Side-chain replacements in a minibinder against a MerR-type protein

The starting design was a three-helix minibinder, modelled with its second and third helices lying across a largely helical target, an HTH MerR-type domain-containing protein from Lacticaseibacillus nasuensis.

Target sequence: MDRRFTEKLQDLDLSMGIGETSRVTGASQAQIRYWEKKGIITSFRREDGGNKRFNLNNVATIIFVQTMVEEGYTLAKAAALARQRLAQHDVIKHFIRERLQEYDETGTGVRANLGPLANDPGYDVVATIGEHVTIEKVKRAQEKG

Starting design: MSSIERRLKKLIKRLREIAKNPNADSLFSVSFAQALLERIVRDFVEEGLKDEERIEKLLSEYREATAKALRSIREAFLRERRRR

Predicted starting complex, target first:
């Protein structure tokens, strides 16, 4: 595994500096720093000594909190709602990272291949997601040589 | 065109579509695209980093498409607020 490429992909973890984060979210740099100080978002640094970076969860949190505060919610309430929503997203994203091998739109919905069935490894688990969701055990096709 | 390249181009296209027509679920859609990207990157590494320069260029395009989508989502929230 090329260590340099892996580190580059981590830098491209869709993180951005505070300037781009400010432009994307509409929040001022001062506001972003304040919310970081309050623990609402957490930045990180790549490599030795780089500028602060903000990942997609940070950006989504900023947009959500700013919108709620502008609608009259307290900062504390907005942050709590953001944390709850992001916790739900993180569980789903973890599942997606581990299981979703293919995700294709069909005429009536989405077909998602979720990978091998642990206790019957010759089969894949396939979800068809439309008006209703069905889950099927689908025998994996033999690879031809 | 490799499977990695095809999957990345699909994600980029989806992000550009979100940027054109953001809706209430668009932040969620961008978040799911990130999870799919992480799977693509794992597969790319496991396949031996074939066409690395080309794939790095696509990852840069993905990053830009994501930023544009997020800006569009924020602008849509601002428009919604101003109608009230």
């Amino acid at each position: 595994m090329d260590r340099r490429f892996t580190e580059k992909l981590q830098d491209l973890d869709l993180s951005m500096g505070i300037g781009e984060t400010s432009r994307v979210t509409g929040a001022s740099q001062a506001q972003i720093r304040y919310w970081e100080k309050k623990g609402i978002i957490t930045s990180f640094r790549r490599e030795d000594g780089g500028n602060k970076r903000f990942n997609l969860n940070n950006v989504a949190t900023i947009i959500f909190v700013q919108t709620m505060v502008e609608e009259g919610y307290t900062l504390a309430k907005a942050a709590a709602l953001a944390r709850q929503r992001l916790a739900q997203h993180d569980v789903i994203k973890h599942f997606i990272r581990e299981r979703l091998q293919e995700y294709d739109e069909t005429g009536t919905g989405v077909r998602a291949n979720l990978g091998p069935l642990a206790n019957d490894p010759g089969y894949d688990v396939v979800a068809t997601i439309g008006e209703h969701v069905t889950i099927e055990k689908v025998k994996r096709a033999q690879e031809k040589g | 065109m490799s499977s990695i390249e095809r999957r990345l181009k699909k994600l980029i296209k989806r992000l550009r579509e979100i940027a054109k027509n953001p809706n209430a679920d668009s932040l969620f859609s961008v978040s799911f695209a990130q999870a799919l990207l992480e799977r693509i990157v794992r597969d790319f590494v496991e396949e031996g980093l074939k066409d690395e320069e080309r794939i790095e260029k696509l990852l840069s395009e993905y990053r830009e498409a994501t930023a544009k989508a997020l800006r569009s989502i924020r602008e849509a929230f601002l428009r919604e607020r101003r109608r009230r």

The binder's second helix ran along the target's His89, Ile92, Lys93, Ile96 and Arg97. Its third crossed the target's Leu14, Val24, Leu56 and Ile63 and ended in salt bridges to Glu70 and Glu71. All structures and outcomes here are computed predictions, plausible but untested by experiment. Each trial altered the current lead, initially this design, and was compared with it.

In trial 1, Arg39→Tyr + Val45→Ile + Arg81→Lys was predicted to destabilize the complex severely. In the second helix, Arg39 had rested against the target's Gln101 and Val45 against its Phe5, while Arg81 in the third bonded to its Glu70. The variant could not be placed reliably, so even the conservative replacements could not be cleared.

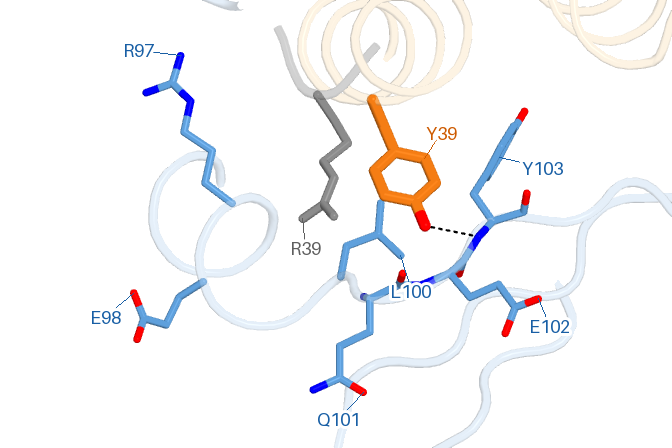
Arg39→Tyr near the target's Arg97, Leu100 and Gln101, with the old side chain gray, the new one orange and target residues blue. The close-ups each come from a single predicted structure, whose polar contacts are dashed; the description keeps to bonds found in a majority of the models.

Trial 2, Gln34→Lys + Leu59→Glu + Thr66→Val, gave what was expected to be a much weaker binder. Gln34 had lain against the target's Leu14 and Leu56, which Thr66 only grazed, and Leu59 had covered its Leu12. No dependable arrangement emerged; the new charges may have suited these hydrophobic neighbours poorly.

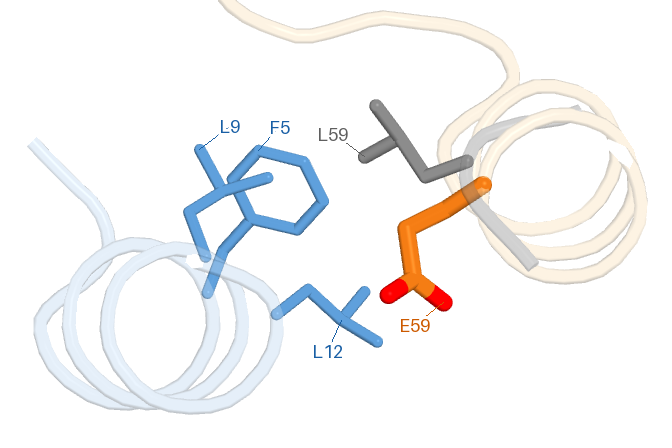
Leu59→Glu, overlaid on the earlier pose, with the target's Phe5, Leu9 and Leu12.

Arg7→Ile + Glu38→Tyr, in trial 3, was predicted to destabilize the complex. Arg7 in the first helix had hardly reached the target, but Glu38 had formed a salt bridge with its Arg97. Tyrosine cannot supply that charge, a plausible cause, although the variant's position was uncertain.

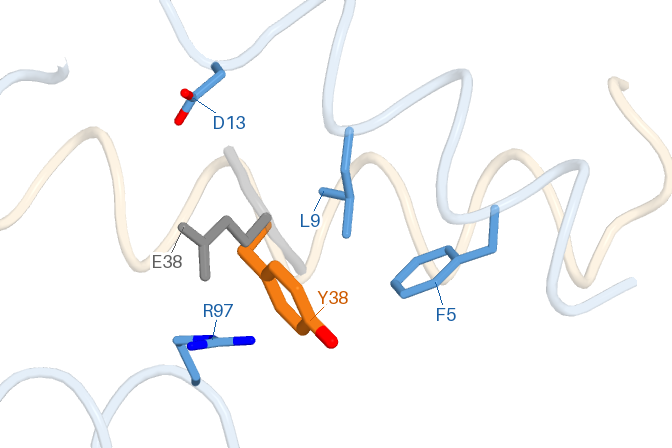
Glu38→Tyr with the target's Leu9, Asp13 and Arg97.

Trial 4 made Glu17→Arg + Phe32→Tyr, and the result was expected to be a stronger binder. Position 17 had no lasting target contact either way. Tyr32 kept the phenylalanine's contacts with the target's Ile92 and Ile96, reached its Lys93 and hydrogen-bonded to its His89. A ring with a polar tip probably suits this partly hydrophobic site, though Arg17 may have helped indirectly. Both replacements entered the current lead.

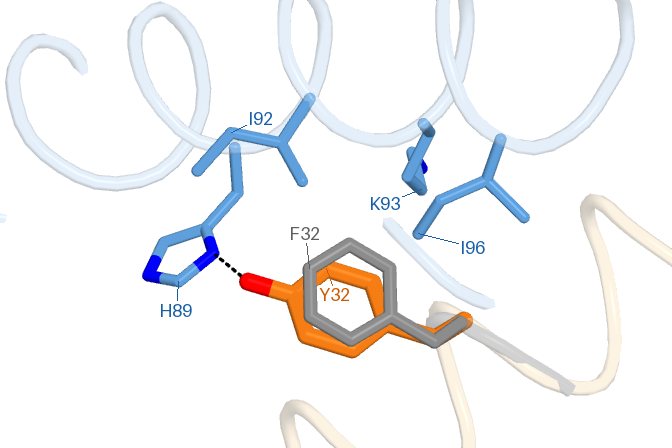
Phe32→Tyr with the target's His89, Ile92, Lys93 and Ile96.

For trial 5, Arg71→Tyr + Arg74→Val, the model predicted a large destabilization. Both third-helix arginines had leaned on the target's Val24, and Arg74 had hydrogen-bonded to the backbone of its Thr25. Valine has neither that reach nor a side-chain donor, which may be why no clear binding mode remained.

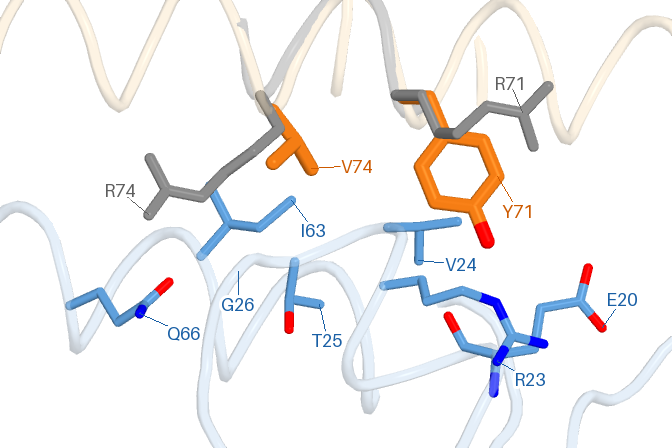
Arg71→Tyr + Arg74→Val, overlaid on the earlier pose, with the target's Val24, Thr25 and Gly26.

Trial 6, Lys10→Ala + Leu49→Phe, yielded a design expected to bind more weakly. Lys10 in the first helix and Leu49 in a loop had only brushed the target's Tyr103 and Lys8, respectively, and neither successor held a contact. Elsewhere, the binder's Arg7 and Leu36 let go of the target's Gln101, suggesting an indirect cost.

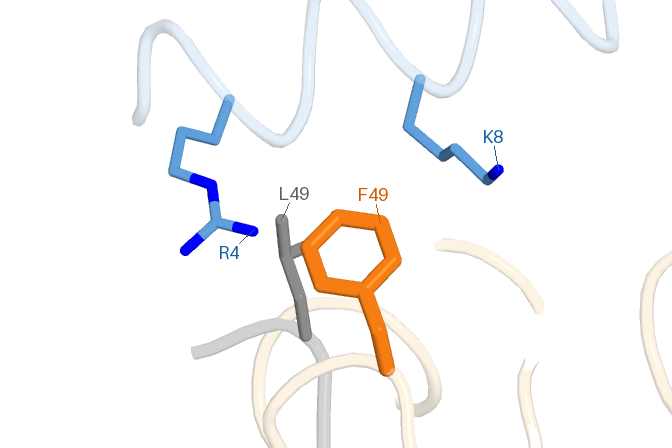
Leu49→Phe with the target's Arg4 and Lys8.

With Phe28→Leu + Tyr32→Leu in trial 7, the complex was predicted to be greatly destabilized. Phe28 had sat among the target's Phe64, Arg85 and His89, and Tyr32 had bonded to that same histidine. The model found no convincing fit, perhaps because leucines offer neither broad aromatic faces nor a hydroxyl.

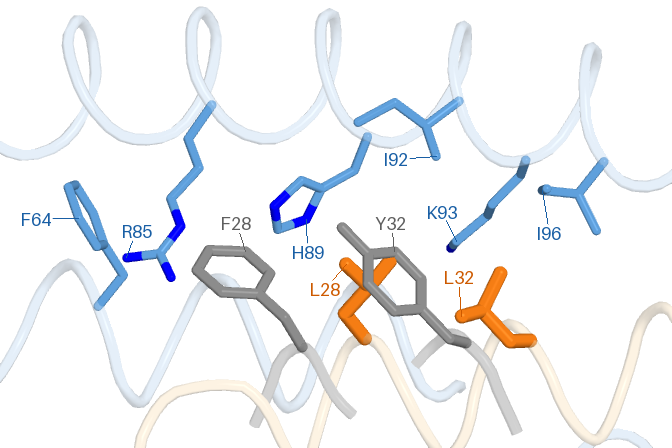
Phe28→Leu + Tyr32→Leu with the target's Phe64, Arg85, His89 and Ile96.

Trial 8 introduced Ala35→Glu + Phe44→Tyr, for an expected weaker binder. Glu35 gained a salt bridge to the target's Arg97 but gave up the alanine's fit against its Lys93 and Ile96. Tyr44 shifted from the target's Lys8 to its Phe5 and Leu9. The new charge pair apparently did not repay the lost packing and other rearrangements.

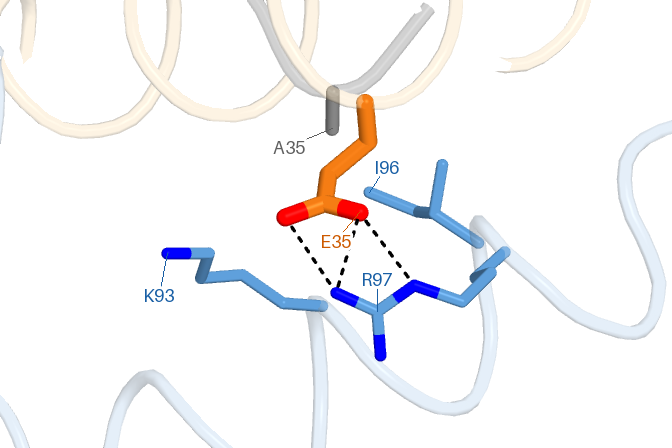
Ala35→Glu with the target's Lys93, Ile96 and Arg97.

In trial 9, Glu52→Leu + Leu70→Phe was predicted to stabilize the complex. Position 52 lost its salt bridge to the target's Lys8 and gained no partner. Also in the third helix, Phe70 retained the leucine's contacts with the target's Val24 and Leu56 and extended to Val59, Ala60 and Ile63. Filling this hydrophobic hollow seems the likelier benefit, though it was not tested alone. The pair was carried forward.

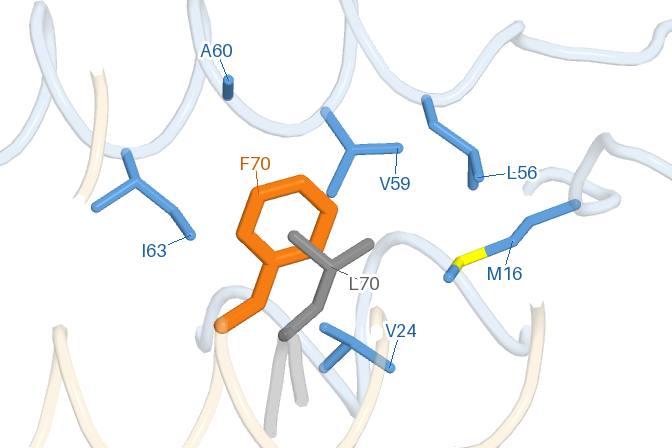
Leu70→Phe with the target's Val24, Leu56, Val59, Ala60 and Ile63.

A much weaker binder was expected from trial 10, Phe28→Tyr + Arg39→Met + Arg84→Gln. Phe28 had touched the target's Arg85 and His89, Arg39 had hydrogen-bonded to the backbone of its Arg97, and the terminal Arg84 had paired with its Glu71. Removing both positive charges may have mattered, but the variant's placement was too uncertain to tell.

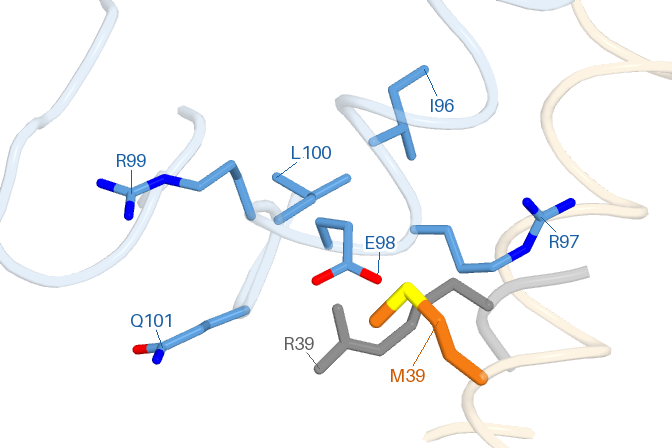
Arg39→Met with the target's Ile96, Arg97, Leu100 and Gln101.

Trial 11, Arg14→His + Arg39→Leu + Arg81→Glu, was predicted to destabilize the complex markedly. His14 lost the arginine's hydrogen bond to the target's Tyr103. Leu39 nestled against the target's Ile96, Arg97 and Leu100 but could not keep the backbone bond. Position 81 traded a salt bridge to the target's Glu71 for a negative charge beside its Glu70, so repulsion probably added to these losses.

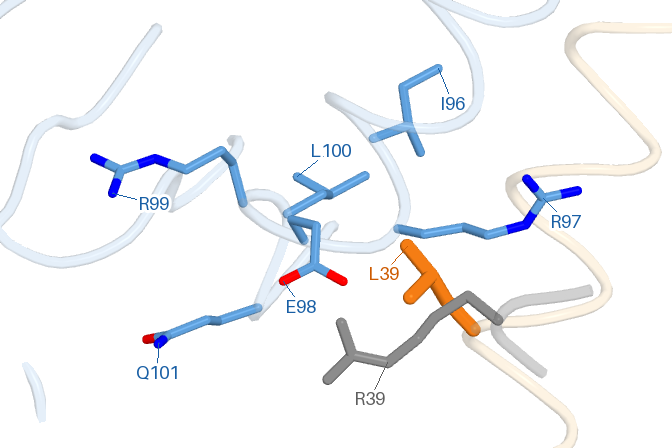
Arg39→Leu with the target's Ile96, Arg97 and Leu100.

Arg7→Met + Leu37→Arg, in trial 12, was expected to make a far weaker binder. Arg7 had bonded to the backbone of the target's Gln101, and Leu37 had covered its Leu14. No trustworthy complex resulted, possibly because a charge had displaced a leucine-to-leucine contact.

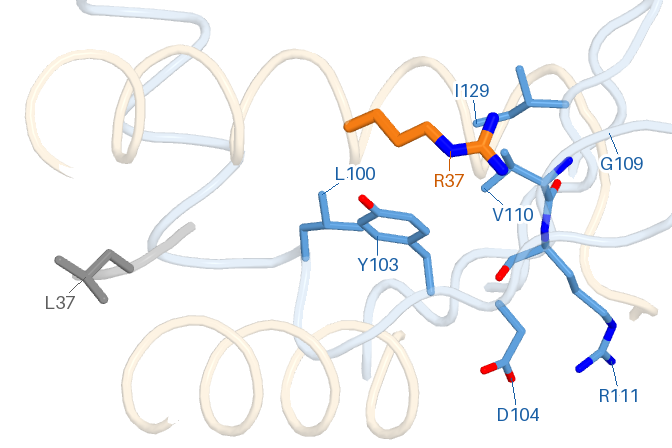
Leu37→Arg, overlaid on the earlier pose, with the target's Leu100, Tyr103 and Asp104.

Trial 13 combined Ser3→His + Phe28→Tyr and was predicted to destabilize the complex. Position 3 lost only a faint contact with the target's Glu102. Tyr28 stayed on the target's His89 and exchanged packing against its Arg85 for a hydrogen bond, while the binder's Glu38 and Val41 came away from the target's Leu9 and Leu12. The hydroxyl may have shifted the helix, but the contacts leave the cause open.

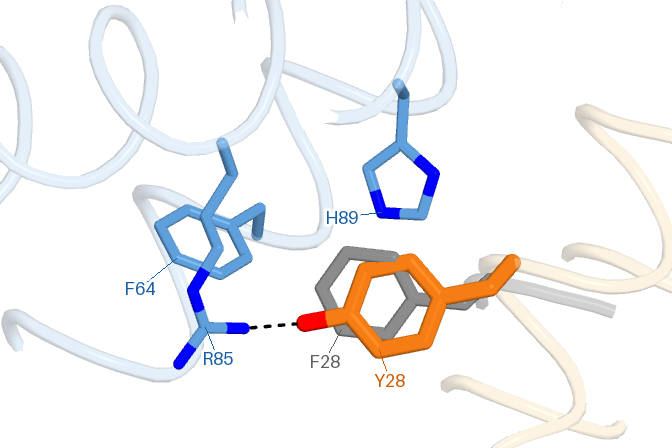
Phe28→Tyr with the target's Phe64, Arg85 and His89.

In trial 14, Ser31→Asp + Glu38→Ala produced an expected much weaker binder. Ser31 had sat lightly beside the target's Asn57 and Lys93, and Glu38 had contacted its Leu9 and paired with its Arg97. The variant had no well-defined position. As in trial 3, losing that salt bridge was a reasonable suspect.

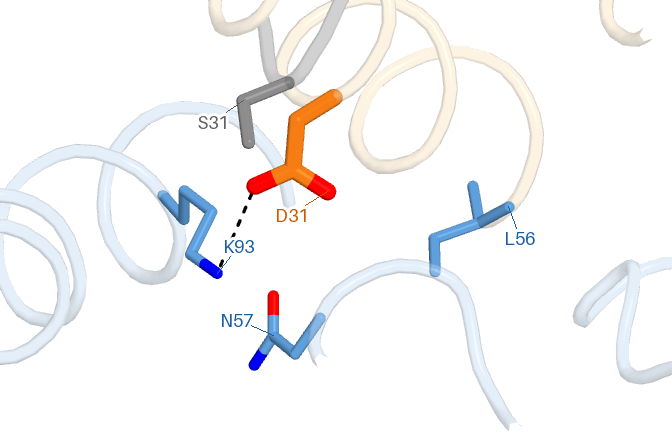
Ser31→Asp with the target's Leu56, Asn57 and Lys93.

A large destabilization was predicted for trial 15, Leu27→Phe + Ser31→Gln. Leu27, early in the second helix, had fitted against the target's Ala60, Ile63 and Phe64, whereas Phe27 held only Ile63. Gln31 merely skimmed the target's Asn57, Ala60 and Lys93. The added bulk may have kept the helix from seating closely.

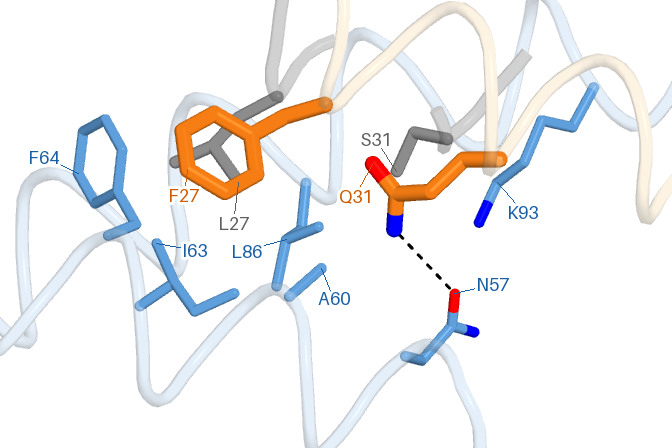
Leu27→Phe + Ser31→Gln with the target's Asn57, Ala60, Ile63 and Phe64.

Trial 16, Ala35→Arg + Leu37→Val + Arg74→His, was expected to weaken binding greatly. Ala35 had tucked against the target's Lys93 and Ile96, Leu37 had met its Leu14, and Arg74 had linked its Thr25, Gln66 and Glu70. The model could not settle on an arrangement. Arginine at 35 would bring bulk and charge beside a target lysine, and the shorter residues might miss their partners.

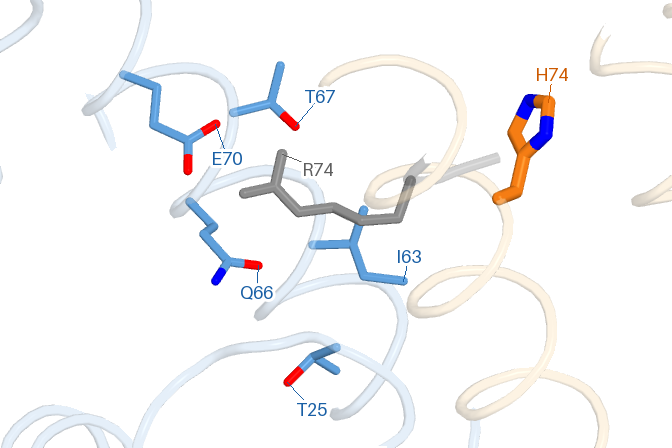
Arg74→His, overlaid on the earlier pose, with the target's Thr25, Gln66 and Glu70.

Ser3→Tyr + Arg14→Trp, in trial 17, was predicted to leave stability essentially unchanged. Tyr3 turned a faint contact with the target's Glu102 into packing and a hydrogen bond, while Trp14 gave up the arginine's bond to its Tyr103. These first-helix changes may have cancelled, and the current lead stood.

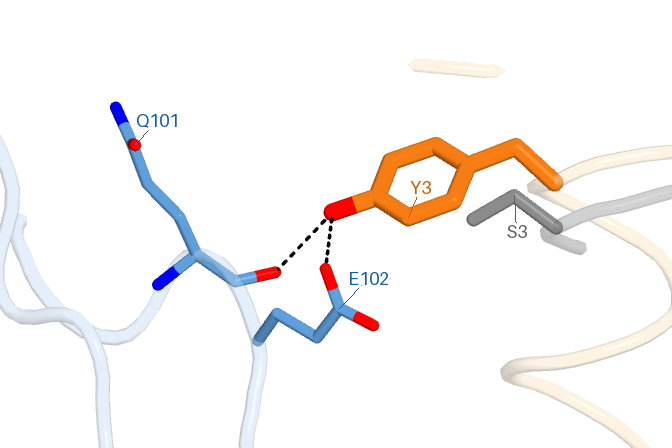
Ser3→Tyr with the target's Gln101 and Glu102.

Trial 18 made Arg7→Met + Gln34→Glu + Leu36→Ala, giving what was expected to be a stronger binder. Met7 exchanged the backbone bond to the target's Gln101 for packing on its Leu100 and Tyr103, a surface from which Ala36 had withdrawn. Gln34 had only rested on the target's Leu56; Glu34 also bonded to that residue's backbone, touched Leu14 and Asn55, and formed a salt bridge with Lys93. The binder's Phe28 gained the target's Ala60, Phe64 and Leu86, suggesting a better-seated helix. No single replacement can take the credit, and all were kept. Met7 had also appeared in trial 12, which casts more suspicion on Arg37 there.

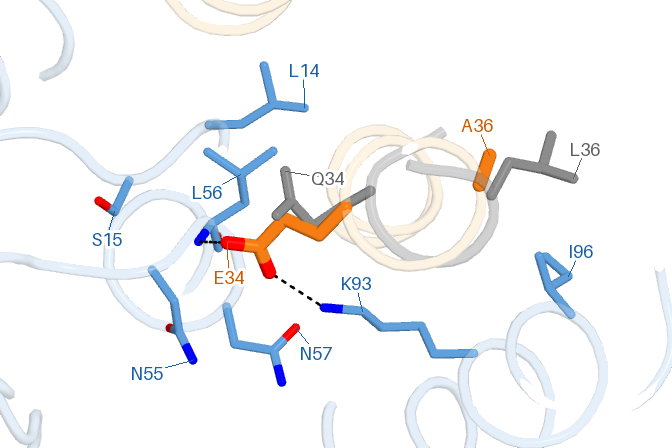
Gln34→Glu + Leu36→Ala with the target's Asn55, Leu56, Lys93 and Ile96.

In trial 19, Glu38→Lys + Phe70→Tyr was predicted to destabilize the complex substantially. Lys38 still lay against the target's Arg97 but could no longer form a salt bridge. Tyr70 kept the target's Val24, Val59 and Ile63 while losing Leu56 and Ala60. Like charges at one site and a hydroxyl in a hydrophobic hollow at the other could both have contributed.

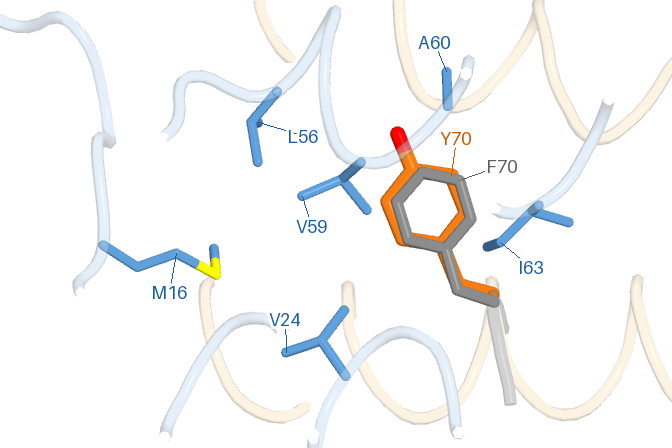
Phe70→Tyr with the target's Val24, Leu56, Ala60 and Ile63.

The best design overall came from trial 18 and carried Arg7→Met + Glu17→Arg + Phe32→Tyr + Gln34→Glu + Leu36→Ala + Glu52→Leu + Leu70→Phe. It was expected to be a much stronger binder than the starting design, and its interface was modelled with confidence.

Final design: MSSIERMLKKLIKRLRRIAKNPNADSLFSVSYAEAALERIVRDFVEEGLKDLERIEKLLSEYREATAKAFRSIREAFLRERRRR

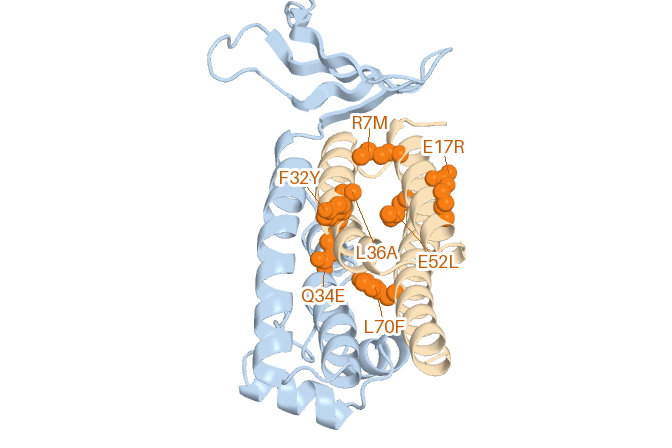
The final complex, with the target pale blue, the binder pale orange and side chains differing from the start as orange spheres.

The predictions favored a hydrophobic centre closely matched in size. That meant phenylalanine at binder position 70 for the hollow around the target's Val24, Leu56 and Ile63, leucine at 27 and phenylalanine at 28 near its Phe64, and leucines at 37 and 59 over its Leu14 and Leu12. Tyrosine at 32 both packed and reached the target's His89, while small residues were preferred at 31 and 35. Methionine at 7 with alanine at 36 suited the surface near the target's Leu100.

Around this centre, the predictions favored glutamates at binder positions 34 and 38 facing the target's Lys93 and Arg97, arginine at 39 for backbone bonding, and arginines at 74, 81 and 84 beside its Glu70 and Glu71. They argued against like charges across the interface, charges on the leucine contacts, hydroxyls at 28 or 70, and extra bulk at 27, 31 or 35. Since replacements always came in groups, each of these preferences remains an inference.